The target was a bacterial glycolipid-binding domain-containing protein.

Target sequence: MVATALWRRLDTPGHDACRLEQCGSGWRIEGTAVFRRKEGPASIAYRVECGADWKTVRGDVRGFLGSRPIEYLIVRQGTEWTLNGEVVHGLDHLVDLDLGFTPATNLQQLRRVPIAQGCAAHIAVAWLDAETGELTELDQRYARRGETTFWYEAPSARYEGLLELAPDGFIQHYPTLWKAEQ

Starting minibinder: GDEEEMERIVELAKQRGQFAKMVKGAHDFIKRMRAEGNEAAVEELVRRASAHLDPQRRAQLERVVAKA

Backbone model:
């Protein structure tokens, strides 16, 4: 085990606990998000495995959304992404899995793409919407403002805000959405 | 026929949660049309489906078109 985080959701009652582990030469995050939804609570366990280069190898997302069980097995092999064994076309330029229901996966993106203070990077990701089971491209921009702060934009999600990171690289504050508890 | 298949793909583009099916259908349709030399049908599918997609999903469809 290398690091842990506990987040409180700011937009609805909910919490998320996550840990980062080194696995051989690669890395794994795994955690569980529980939160209130209008159609019934969510309880979602997740795991995202990366190589030494922080590029995604696989993701496992399992649990329920109210009365509906969900299970998504996401695999990246070469440039190909599959979801539950089916190829998802149009994503072969992407190397990061992003889970929309948790702030856990930003760590992997920023470990892969170092950004100097005062600089910015565009990081498009394969974004999973757990509600629909869709894996789609999400365009993002990170602009590093300080040692632990990044201005973050995701225009298609109509979101922007100043992200704060903990020293281990997990989110400390994701404005309006998540805040670390400790 | 081809028009009916195109209409099904376009209908999927309008629906929430159906993007993966839409992309798969588009991929298969485009491959078949190109094997037949029918680039006009590819262009029409892209035009009709893109009208219902946000910019990121349009970019993904365009990548599918480029590779199919």

Every structure and binding outcome here was computed rather than measured.

Per the model, V23H, in the binder's second helix, probably impaired recognition of the target. Val23 had rested against the target's His89, and with histidine there the binder could not be placed reliably. A polar ring may have been a poor substitute for an aliphatic contact.

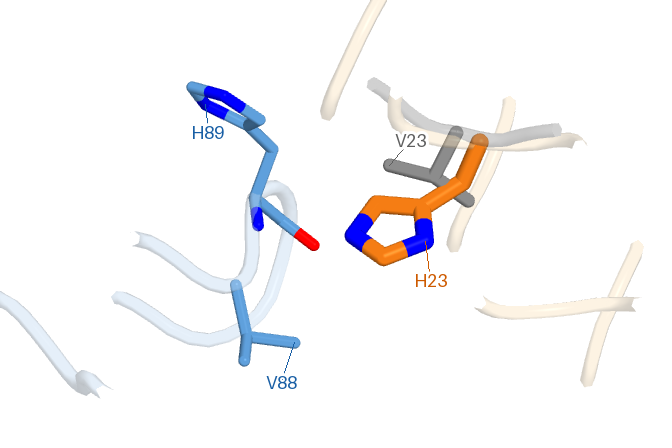
V23H beside target Val88 and His89, with the old side chain gray, the new one orange and target residues blue. In every panel, a dashed line is a polar contact in that particular model; the text counts only contacts that most of the models share.

Under V64A, in the binder's fourth helix, predicted binding was essentially unaffected. Alanine still touched the target's His89, as valine had, and the binder's Lys24 now reached that ring too, perhaps offsetting the lost bulk. The mutation was not kept.

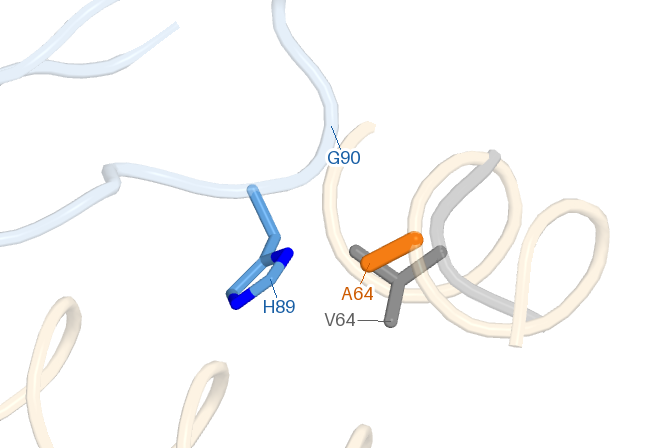
V64A beside target His89 and Gly90.

Engineered into the starting design, Q60L greatly loosened modelled binding. The binder's Gln60, on helix 4, had hydrogen-bonded to the target backbone at His89 and Glu137 while lying against Gly90 and Leu91. Leucine's side chain cannot form such bonds, which may explain why no convincing complex emerged.

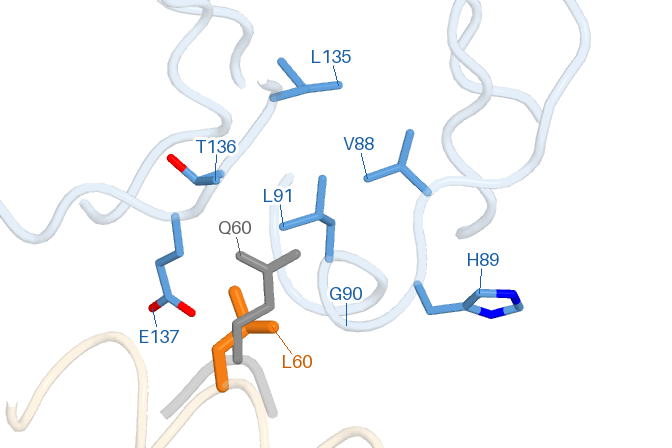
Q60L among target His89, Gly90, Leu91 and Glu137.

By the model's reckoning, the V64Q variant was a far weaker binder than the starting design. Its placement was uncertain, but a longer, polar side chain presumably fitted badly where valine had met the target's His89.

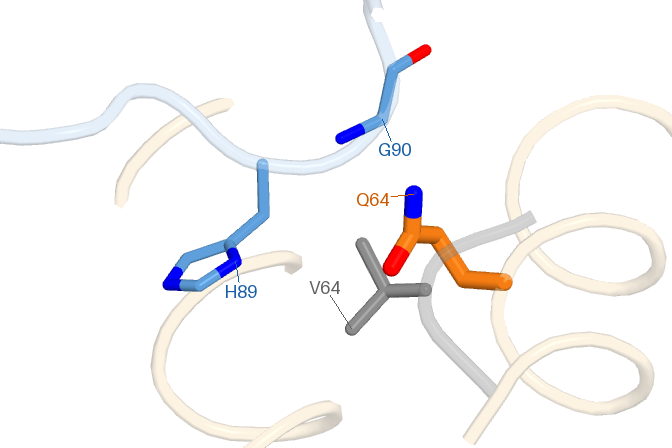
V64Q next to target His89 and Gly90.

The model suggested that F19A, in helix 2, impaired recognition. The binder's Phe19 had made a backbone hydrogen bond to the target's Glu134 and leaned on both Glu134 and Thr136. The variant had no dependable bound position. Since alanine can make the same backbone bond, the missing ring was the likelier cause.

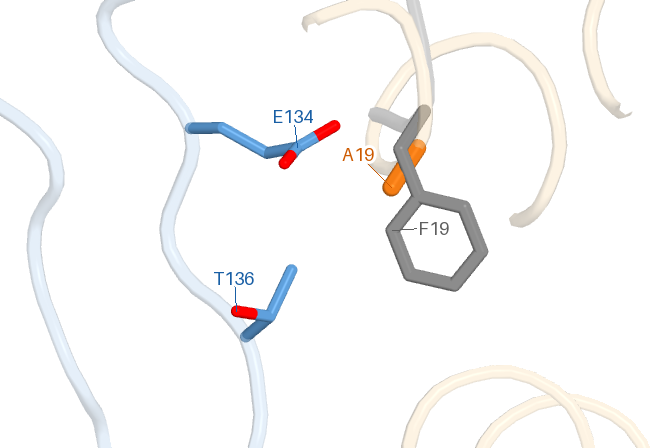
F19A with target Glu134 and Thr136.

With Q56Y, in helix 4, computed binding was much worse. The binder's Gln56 had sat against the target's Ser156, whereas tyrosine gave no trustworthy arrangement. Its rigid ring may have been too bulky for that spot.

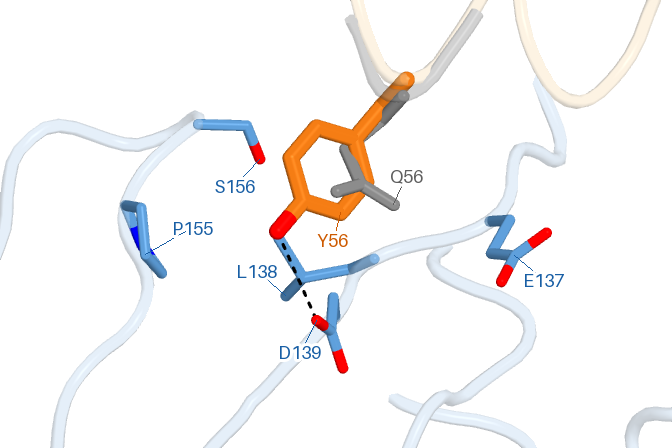
Q56Y near target Glu137, Asp139 and Ser156.

Introduced into the starting design, Q60V sharply loosened predicted binding, leaving the complex ill defined. Valine, like leucine, lacks the amide that had engaged the target backbone, and its branching close to the main chain is also unfavorable in a helix.

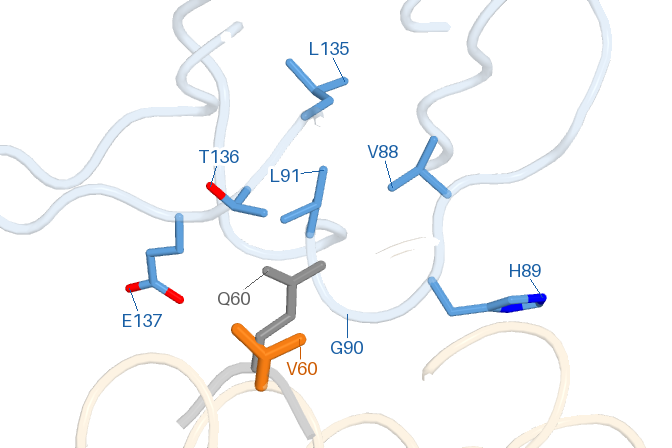
Q60V among target His89, Gly90, Leu91 and Glu137.

The model rated the Q60S variant a weaker binder than the starting design. It too lacked a reliable placement, though the penalty was smaller than with leucine or valine. Serine is polar but probably too short to bridge the target's His89 and Glu137, suggesting that glutamine supplied both reach and hydrogen bonding.

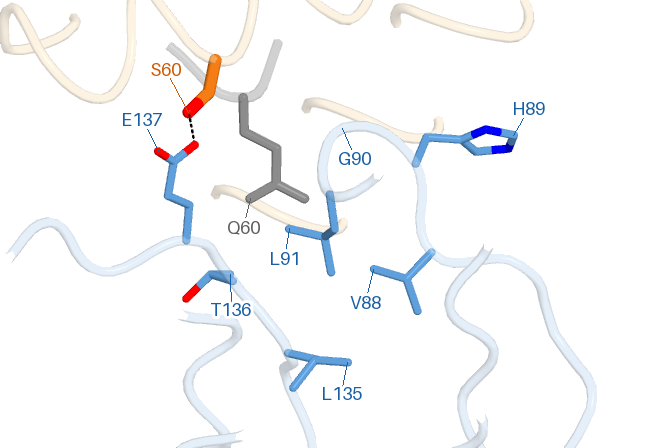
Q60S among target His89, Gly90, Leu91 and Glu137.

Per the model, V64S probably impaired recognition. No credible interface remained to show what became of valine's contact with the target's His89. With alanine tolerated and both serine and glutamine penalized, this binder position appeared to prefer a compact nonpolar group.

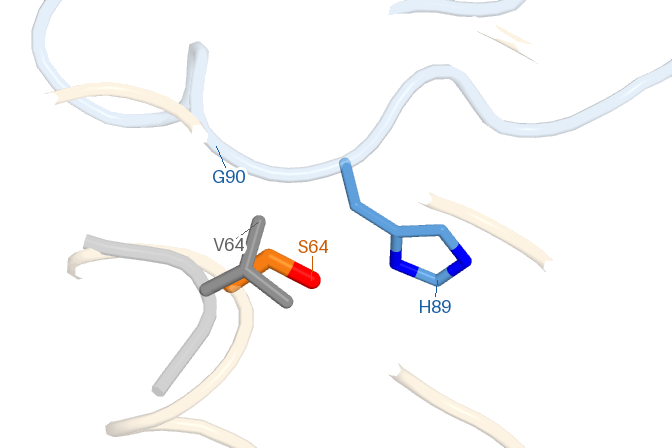
V64S beside target His89 and Gly90.

Under R63H, in helix 4, predicted binding was worse. The binder's Arg63 had lain against the target's His93, hydrogen-bonded to it, and formed a salt bridge with Glu137. Histidine kept the His93 interactions, touched the target's Gly90 and hydrogen-bonded to Asp92, but these additions apparently did not repay the lost salt bridge.

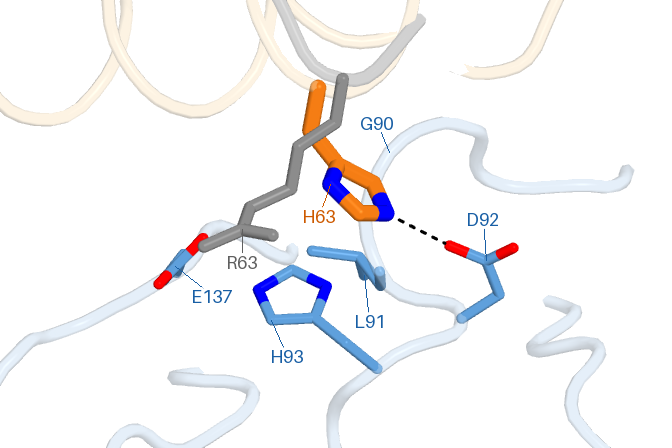
R63H with target Gly90, Asp92, His93 and Glu137.

Built into the starting design, V23L greatly tightened modelled binding. Leucine met the same target residue as valine, His89, while the binder's Lys67 settled against its salt-bridge partner, the target's Asp92. The longer aliphatic chain plausibly covered His89 better, without the polarity that histidine had brought. This became the best design so far.

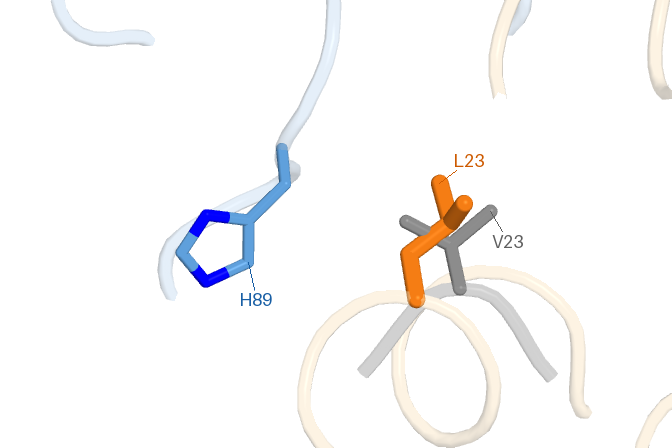
V23L against target His89.

By the model's reckoning, adding R16E, in the loop before helix 2, gave a weaker binder than V23L alone. Both side chains touched the target's Thr132, and the binder's Arg63 gained a contact with the target's Gly90. Arg16 had been close to the target's Arg68, so reversing its charge might have relieved repulsion. The contacts did not explain the loss, although the target's nearby Glu131 and Glu134 may have disfavored another acid.

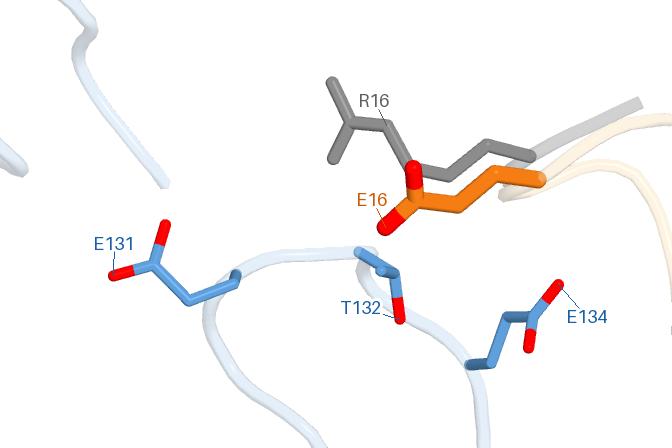
R16E near target Glu131, Thr132 and Glu134.

In the V23L background, R63T was predicted to impair recognition severely. The binder no longer adopted a well-defined position on the target. Threonine, short and neutral, could probably reproduce neither arginine's salt bridge to the target's Glu137 nor its hold on His93.

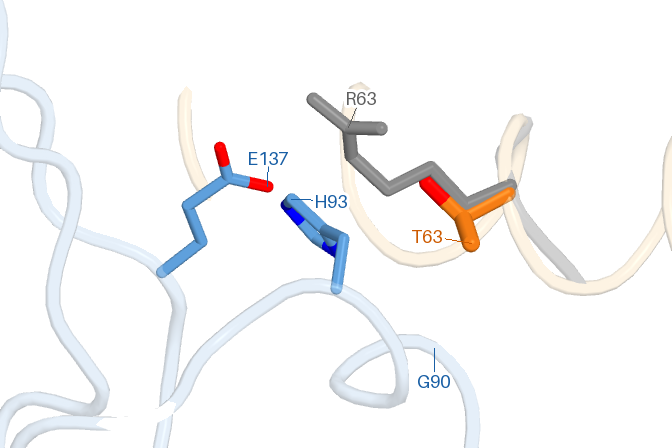
R63T laid onto the earlier design's pose, with target Gly90, His93 and Glu137.

With R57K, in helix 4, computed binding was better than with V23L alone. Lysine retained arginine's salt bridge to the target's Glu134 and its contact with Thr136, so the contacts offered no clear reason for the gain. The best design so far now carried V23L and R57K.

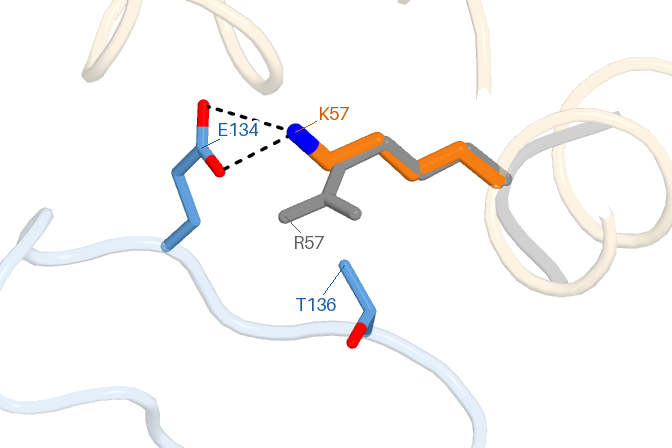
R57K with target Glu134 and Thr136.

Engineered into that design, E4A roughly preserved predicted binding. Neither glutamate nor alanine at this helix 1 position engaged the target consistently. Elsewhere, the binder's Arg16 picked up a contact with the target's Thr132, while the binder's Gln56 lost a hydrogen bond to the target's Thr136. The mutation was not carried forward.

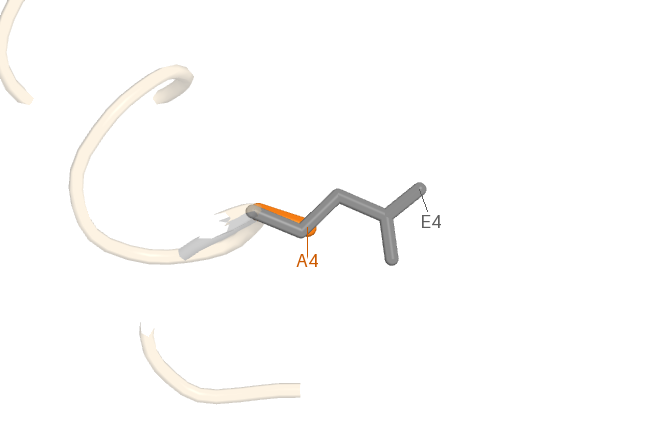
E4A, with no target residue close enough to be drawn.

The model judged the R63M variant a far weaker binder than the best design so far, and could not position it with confidence. Methionine has much of arginine's length but not its charge or hydrogen-bond donors. Together with histidine and threonine, it pointed to a need for positive charge facing the target's Glu137.

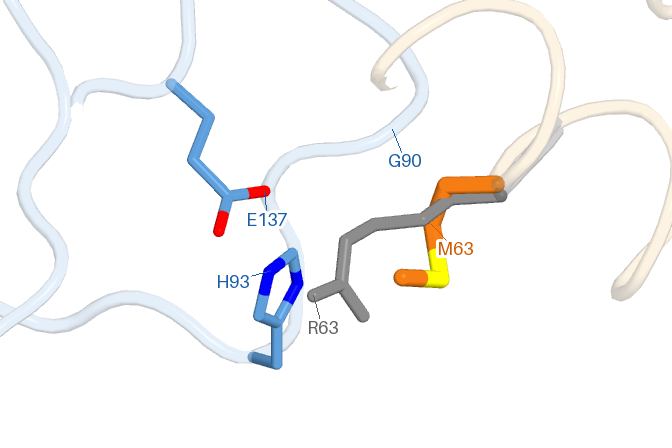
R63M near target Gly90, His93 and Glu137.

Per the model, K57L probably caused a large drop in recognition. Leucine still touched the target's Thr136 but gave up the salt bridge to Glu134. The binder also rearranged around that glutamate: Gly17 lost its backbone hydrogen bond to it, Gln18 and Ala20 formed their own, and Phe19 no longer leaned on it. The binder's Gln56 lost its bond to the target's Thr136 as well. The charge shared by lysine and arginine seemed to anchor this region, and lysine stayed.

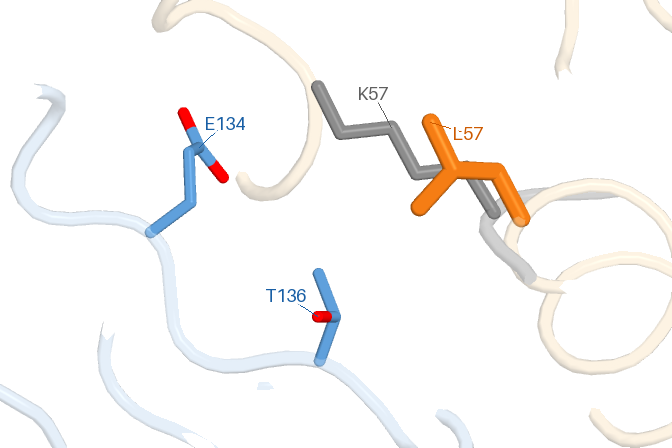
K57L with target Glu134 and Thr136.

Under A20N, in helix 2, predicted binding was better than for the best design so far. The binder's Ala20 had only grazed the target's Val87 and Val88. Asparagine settled against Val88 and hydrogen-bonded to the target backbone at Leu135, a likely source of the gain. Elsewhere, the binder's Arg16 met the target's Thr132, its Gln18 made a backbone bond to Glu134, and its Gln56 touched Glu137. In exchange, Gln56 lost hydrogen bonds to the target's Thr136 and Ser156, and the binder's Lys57 came off Thr136. The mutation was kept.

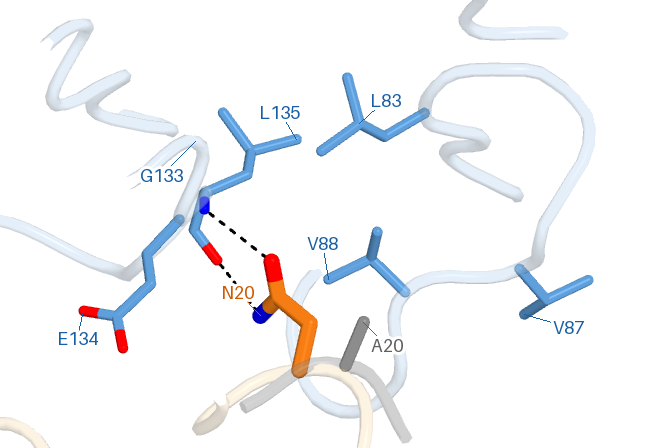
A20N among target Val87, Val88 and Leu135.

The best design overall combined A20N, V23L and R57K. It had a confidently modelled interface and was predicted to bind far better than the starting design.

Final sequence: GDEEEMERIVELAKQRGQFNKMLKGAHDFIKRMRAEGNEAAVEELVRRASAHLDPQKRAQLERVVAKA

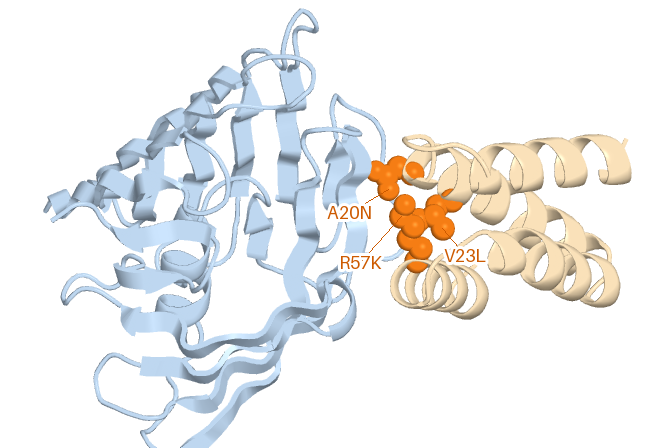
The final complex, with the target pale blue, the binder pale orange and the side chains changed by A20N, V23L and R57K as orange spheres.

The predictions favored a binder that met the target's acids with positive charge: Lys57 facing Glu134 and Arg63 facing Glu137, alongside the untested pairing of Lys67 with Asp92. They also favored amide side chains, Asn20 and Gln60, where the target's backbone offered hydrogen bonds. Around the target's His89 they preferred nonpolar residues, with leucine at binder position 23 and valine or alanine at 64, while the binder's Phe19 covered the target's Glu134 and Thr136.

They disfavored neutral replacements at binder positions 57 and 63, short or hydrophobic substitutes for Gln60, and polar groups at 23 or 64. Removing the ring of Phe19, placing tyrosine at 56 and reversing the charge at 16 were likewise predicted to weaken binding.